# A nanobody against PemK, substitution by substitution

The target was the growth inhibitor PemK from Methanolobus halotolerans.

Target sequence: MMRHGNTWKKSGSRKNMIAKWEVAVVDYPFTDGSGKKLRPTLVLTDPIQNDVILCQVTTKKPQDNYAVTLTSADMEYGPIKYPSWIRINKIFTLETKFIEFSIGKINQSKQHEVSSVLAKLFKNT

Starting nanobody, numbered sequentially along its chain: QVQLQESGGGLVQAGGSLRLSCAASGRTDSIVRAGWFRQAPGTEREFVAAINLFDDKTYYADSVKGRFTISIDKAKNTVYLQMNSLKPEDTAVYYCAAVAETPDGDFERYWGQGTQVTVSS

Structure prediction before any mutation:
Amino acid sequence: MMRHGNTWKKSGSRKNMIAKWEVAVVDYPFTDGSGKKLRPTLVLTDPIQNDVILCQVTTKKPQDNYAVTLTSADMEYGPIKYPSWIRINKIFTLETKFIEFSIGKINQSKQHEVSSVLAKLFKNT
Amino acid sequence: QVQLQESGGGLVQAGGSLRLSCAASGRTDSIVRAGWFRQAPGTEREFVAAINLFDDKTYYADSVKGRFTISIDKAKNTVYLQMNSLKPEDTAVYYCAAVAETPDGDFERYWGQGTQVTVSS
Repeated sequence: MMRHGNTWKKSGSRKNMIAKWEVAVVDYPFTDGSGKKLRPTLVLTDPIQNDVILCQVTTKKPQDNYAVTLTSADMEYGPIKYPSWIRINKIFTLETKFIEFSIGKINQSKQHEVSSVLAKLFKNT
Repeated sequence: QVQLQESGGGLVQAGGSLRLSCAASGRTDSIVRAGWFRQAPGTEREFVAAINLFDDKTYYADSVKGRFTISIDKAKNTVYLQMNSLKPEDTAVYYCAAVAETPDGDFERYWGQGTQVTVSS
């Protein structure tokens, strides 16, 4: 496995820091063991020290009640090529250095929808 | 399903210039980001420059800002790194890299085999 001591992330510019509501491509080890796969995610927090909280984005429709759709119409900017779902219950923490890059940001309407499902998740479970 | 081939490396004196090229083939329409990394002996591979194909934004390591320029010719599926004002510490193997979207909605990273750049004092 090739080390990423300094991944694709931007250096030296604060306005290029990953931010809440961005769709980020991340190098996160999943149980599939691929090591070379990068995953789309939705950033749920601004950085807290060097960590962010994210949730998974997938093209496979989940069977739970905690996913919302994500299409190009939901993006404030940036592309989404394939219709996807934001899996709001698939939350994890990641150091910002493992974020490869941002592909865009969801718009305000989708931000409200995600916030509502986040609240539902933590109230009902 | 993406192949990357670098060219343009070589020996150059300090203060000189080189232009690296990276030709992509295969599923090139799925590439979203391309860039360059480098590795000197005894060090870890480090980021040099990147360009987003979807918005053309460019990114540089602090050590190369103002000296190196990344660009892309989308019609030729070729990414370039113009390296000016070269220094001995720029000596390294330079690797082209790309990230492409896979049909399942994930992303994959691809690497070229590298090209040697040697800057003599």

The structures and binding effects described here were all predicted by computation, and none was measured in a laboratory.

## CDR1 and CDR2

We begin with R to T at position 33 of the binder, in CDR1. With this substitution applied, predicted binding was reduced. The arginine had packed against the target's W8 and F101 and hydrogen-bonded to the backbone of W8. Threonine kept the packing but lost the bond, while the binder's F54 lost contact with the target's I103. The shorter reach may have been the cost, and R33 stayed.

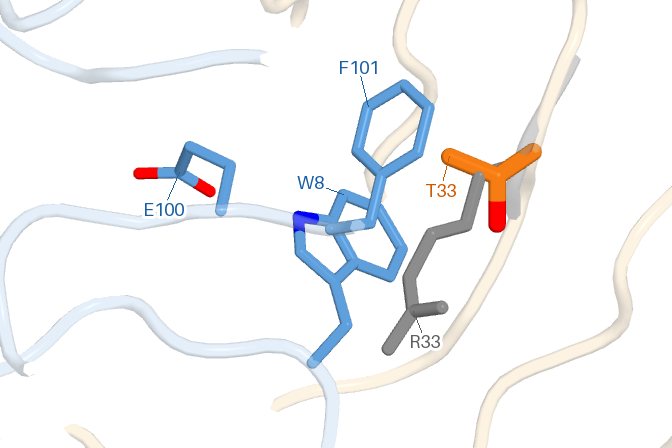
R to T at position 33 beside the target's W8, E100 and F101, with the old side chain in gray, the new one in orange and target residues in blue. These views use one predicted model apiece and draw its polar contacts as dashes; only those that persist from model to model count as bonds in the text.

The next step combined D to E at position 29, A to P at position 50, F to Y at position 54 and V to G at position 99. Relative to the best design so far, still the starting one, modelled binding deteriorated sharply. Position 29 went on grazing the target's K81, and position 50 still packed against its W8. Tyrosine at 54 kept the target's P79 but lost I103. V99, in CDR3, had lain against the target's W8, L38 and F101, whereas glycine scarcely reached W8.

Emptying that hydrophobic spot is a plausible cause, but the blame cannot be assigned among simultaneous substitutions. None was kept.

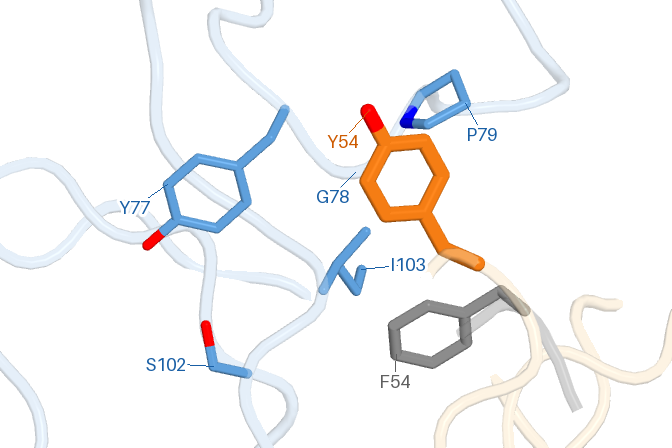
F to Y at position 54, with the target's Y77, G78, P79, S102 and I103.

## CDR3

Then came T to N at position 102, which in summary was predicted to be a neutral change. Threonine had only brushed the target's Y82, and asparagine brushed both Y82 and K37. The binder's E101 gained a hydrogen bond to the backbone of the target's K81, and the binder's P103 settled against Y82. Against that, R33 lost its bond to the target's W8, and D106 its salt bridge to the target's K37. Gains and losses may have cancelled, and threonine stayed.

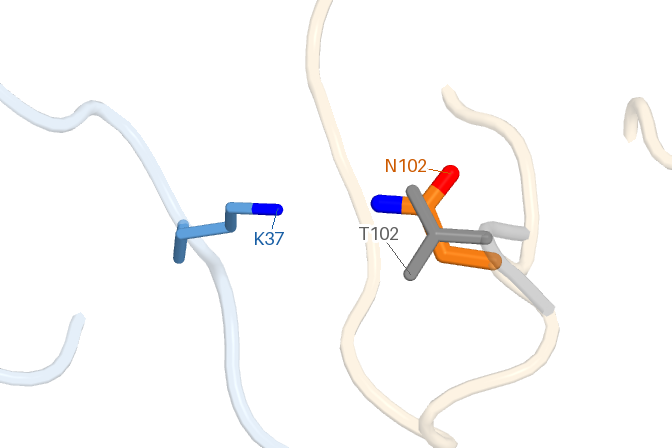
T to N at position 102, near the target's K37.

At the same site we have T to V at position 102. By the model's reckoning, this variant bound about as well as the best design so far. Valine has much the shape of threonine without the hydroxyl, and it touched the target's Y82 just as lightly. The binder's E101 and P103 made the same gains as before, and R33 again lost its hydrogen bond. The hydroxyl seemed to matter little, and the substitution was not adopted.

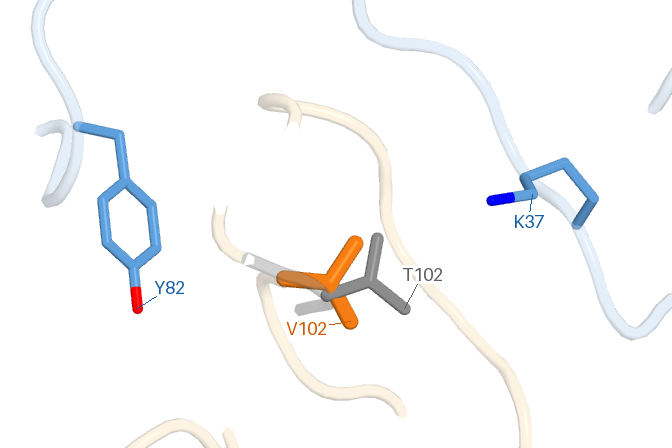
T to V at position 102, with the target's K37 and Y82.

Further along the loop was R to F at position 109. With phenylalanine in place, binding was presumably weakened. The arginine had formed salt bridges with the target's D27 and E100 while packing against L38. The ring packed against W8, L38 and E100, but it had no charge to offer the acids, and the binder's V99 slipped off L38. Extra packing apparently did not pay for the lost charge pairing, so R109 remained.

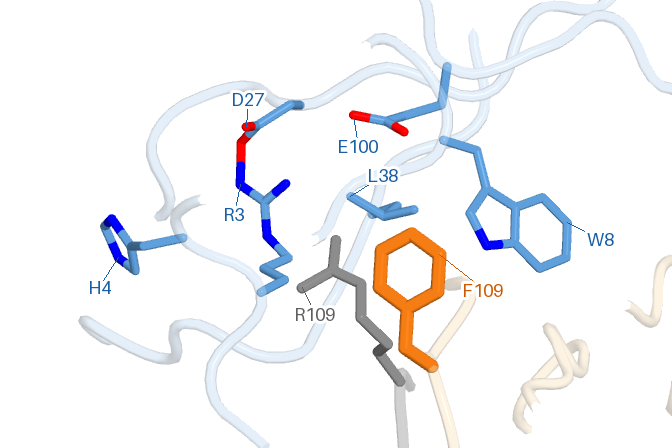
R to F at position 109, among the target's R3, H4, W8, D27, L38 and E100.

## Positions 54 and 30

In CDR2, the next substitution was F to R at position 54. Relative to the best design so far, computed binding improved. Phenylalanine had packed against the target's P79 and I103, whereas arginine made only glancing contact with P79, I80, K81 and I103. Those contacts do not explain the gain, although a flexible, polar side chain might suit this stretch of target loop better than an exposed ring. R54 was carried forward.

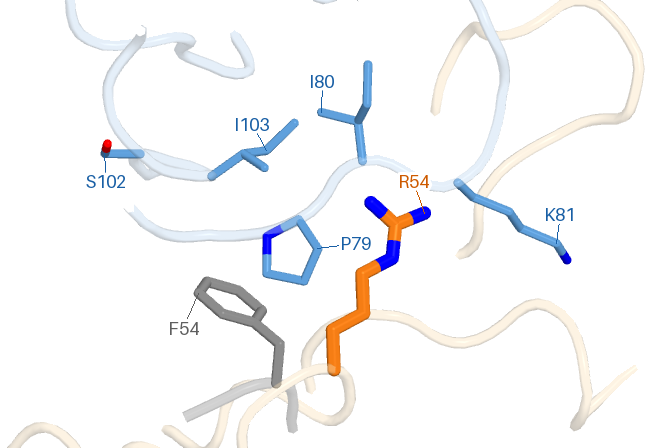
F to R at position 54, with the target's P79, I80, K81, S102 and I103.

On that background came S to L at position 30, in CDR1, and the predicted result was an improvement. Neither serine nor leucine made any lasting contact with the target. The visible difference lay elsewhere, where the binder's R109 now packed against the target's W8. Any benefit was probably indirect, perhaps through the shape of CDR1. L30 joined R54 in the best design so far.

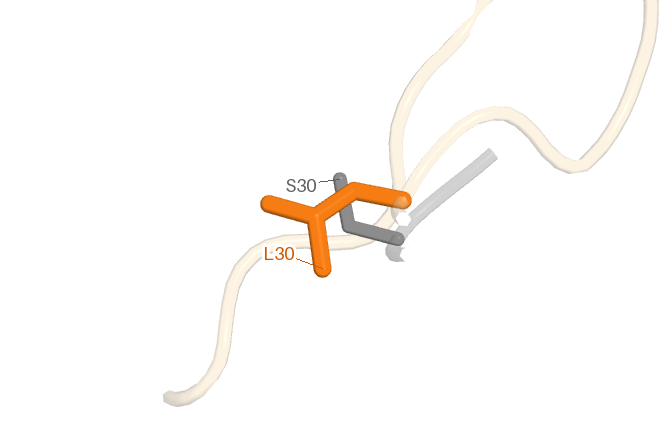
S to L at position 30, with no target residue near enough to be drawn.

## CDR3 and the target's Y82

We return to the long loop with T to Y at position 102. By the model's reckoning, this variant was a much weaker binder than the best design so far. Tyrosine, like threonine, hardly touched the target's Y82, but contacts shifted around it. The binder's D104 lost its salt bridge to the target's K37, F47 left the target's K9, and R109 left its N6. New hydrogen bonds, from the binder's D29 to the target's K81 and from R54 to the backbone of the target's I80, apparently did not compensate. The contacts at 102 itself do not account for so large a drop, and the tyrosine was discarded.

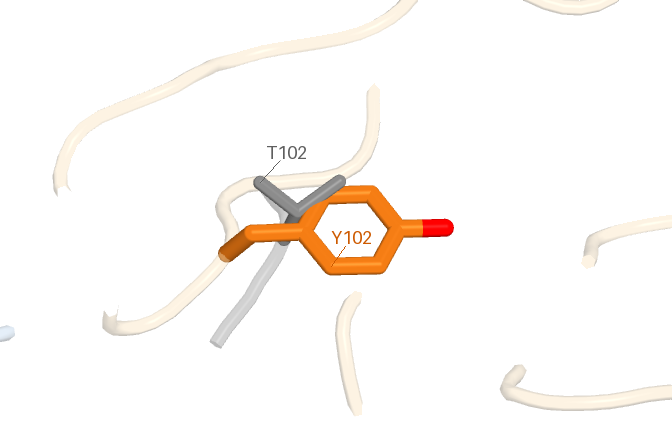
T to Y at position 102, where no target residue lies close enough to be shown.

The following step made A to Q at position 98, E to W at position 101, T to W at position 102 and P to D at position 103. With these applied, binding was predicted to be enhanced. At 101, glutamate had packed against the target's K81 and Y82. Tryptophan spread across the target's I80, K81, Y82 and I103, and its backbone hydrogen-bonded to K81 and Y82. The binder's D103 packed against Y82, which proline had only skimmed, and F107 gained contact with the target's F101. Positions 98 and 102 remained in faint contact with the target's W8 and Y82, respectively.

A broad ring lying over that loop is an attractive explanation, but no variant isolated it, so the credit belongs to the group. W102 also showed that a large aromatic at that position could be tolerated in this company. All four substitutions were carried forward.

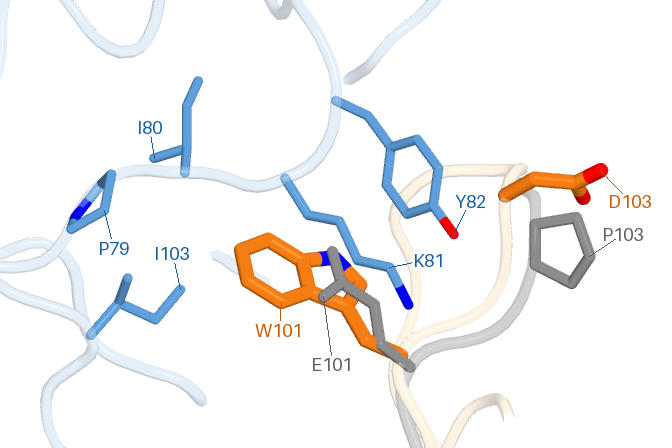
E to W at position 101 and P to D at position 103, with the target's P79, I80, K81, Y82 and I103.

## Around the target's W8 and Y82

Next was A to L at position 97, at the base of CDR3. Relative to the new best design, predicted binding fell steeply. Both alanine and leucine packed against the target's W8. Further out, however, the binder's W101 lost its backbone hydrogen bonds to the target's K81 and Y82, and D103 no longer packed on Y82, though V32 and R54 picked up contacts. One reading is that leucine crowded W8 and displaced the rest of the loop. Alanine was retained.

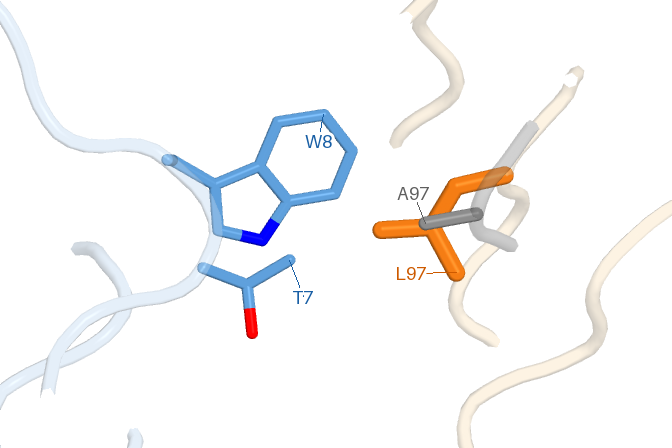
A to L at position 97, beside the target's T7 and W8.

In CDR2 came A to M at position 50, which the model summed up as a setback. Methionine packed against the target's W8 as alanine had, and reached no new partner. The binder's W101 lost its backbone bond to the target's K81, and R109 lost its packing against the target's E100. Here too, the space beside W8 probably suited a small side chain, and A50 stayed.

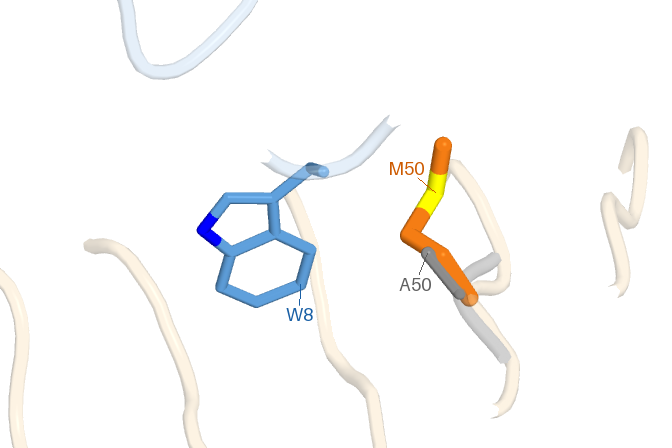
A to M at position 50, next to the target's W8.

Then we have D to S at position 103. The model judged this variant a far weaker binder than the best design so far. Aspartate had packed against the target's Y82, and serine scarcely met it. The binder's W101 lost its backbone bonds to the target's K81 and Y82, and R54 traded a bond to the backbone of the target's P79 for simple packing. This suggests that aspartate helped hold the remodelled loop in position, although the earlier gain still cannot be credited to it alone. D103 was kept.

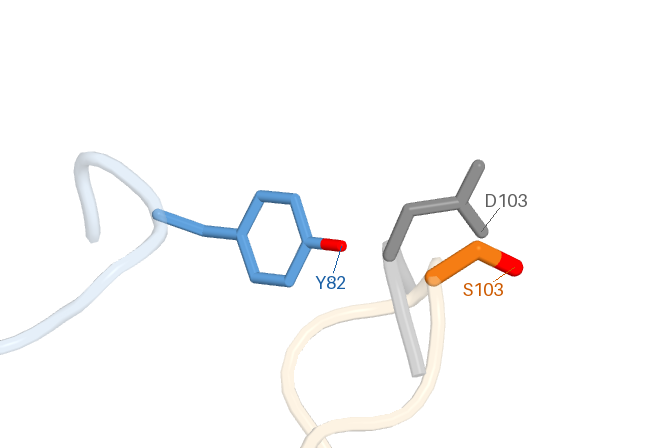
D to S at position 103, with the target's Y82.

Back in CDR1, the substitution was G to D at position 35. With it applied, modelled binding was reduced. Glycine had been just within reach of the target's W8. Aspartate formed a salt bridge with the target's R14, and the binder's R33 bonded to the backbone of that same residue. But the whole binder shifted its pose: F47 came away from the target's W8 and K9, and A50 from W8. The new charge pair seems to have cost the tryptophan part of its nonpolar surroundings, so G35 remained.

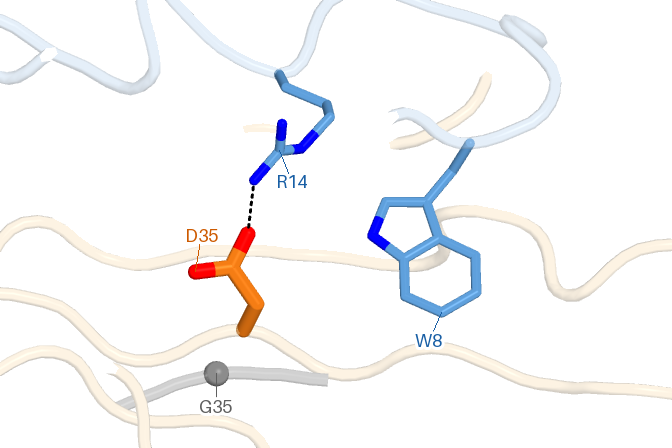
G to D at position 35, with the target's W8 and R14.

## The far end of CDR3

The next step was R to I at position 109. Compared with the best design so far, computed binding deteriorated. Arginine had packed against the target's N6 and E100 and formed salt bridges with D27 and E100. Isoleucine packed against the target's W8 and L38 instead. As with phenylalanine, a hydrophobic side chain found neighbours but left the acids without their partner, the likely reason in both cases. R109 stayed.

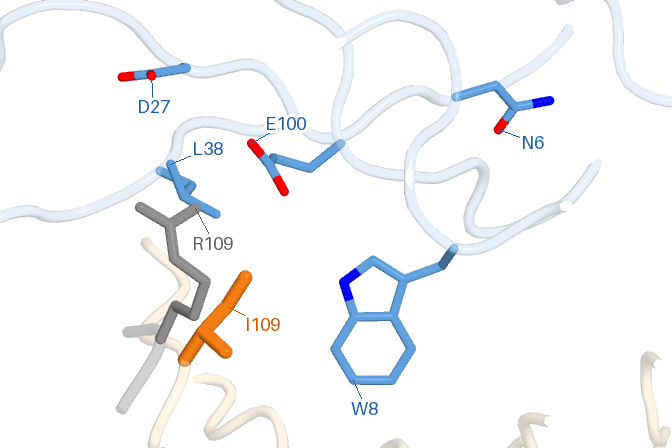
R to I at position 109, among the target's N6, W8, D27, L38 and E100.

Beside it came E to S at position 108, and the prediction amounted to a neutral change. Glutamate had only grazed the target's K37, and serine made no steady contact, while the binder's R109 lost its packing against the target's N6. The acid seemed to contribute little despite the nearby lysine. The substitution was not adopted.

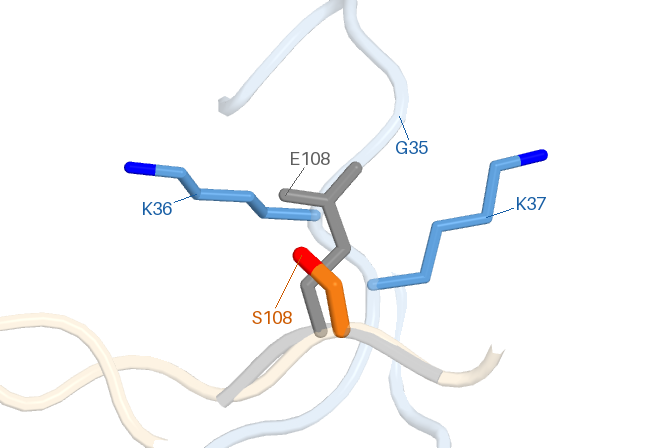
E to S at position 108, near the target's G35, K36 and K37.

## The whole interface

The best design overall carried S to L at position 30, F to R at position 54, A to Q at position 98, E to W at position 101, T to W at position 102 and P to D at position 103. It was predicted to bind far better than the start, and its interface was modelled with confidence.

Final sequence: QVQLQESGGGLVQAGGSLRLSCAASGRTDLIVRAGWFRQAPGTEREFVAAINLRDDKTYYADSVKGRFTISIDKAKNTVYLQMNSLKPEDTAVYYCAQVAWWDDGDFERYWGQGTQVTVSS

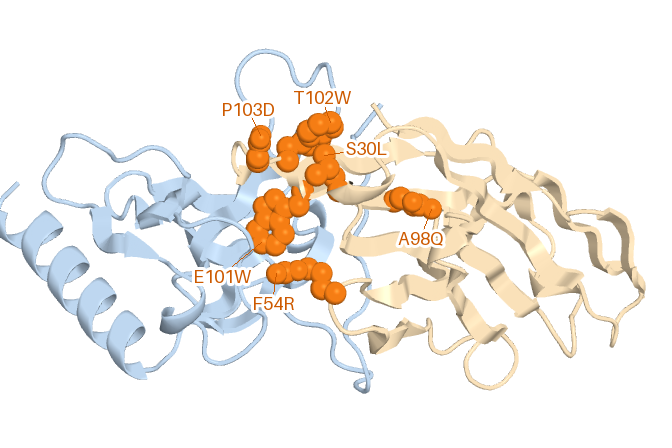
The whole final complex, with the target in pale blue, the binder in pale orange and the side chains that differ from the start as orange spheres.

So what did this target want? The predictions favored a close fit around its W8, supplied by the binder's R33, F37, F47, A50, A97 and V99, with small side chains at 50 and 97 and glycine at 35. The binder's F107, never varied, covered the target's V25, L38, P40, F101 and I103 and paired backbone to backbone with L38. Positive charge at 109 was favored for the target's D27 and E100, while the binder's D106 paired with the target's R39.

Along the target's loop from P79 to Y82, the predictions favored arginine at 54 and the combination that included tryptophan at 101 and aspartate at 103, with the backbone bonds of W101 intact. Leucine was preferred at 30 without touching the target, and position 108 appeared tolerant. Position 102 made little contact, yet tyrosine there fared badly in the earlier loop. The predictions also argued against shortening R33 or D103, replacing R109 with a hydrophobic residue, and putting bulk at 50 or 97 or an acid at 35, next to the target's W8.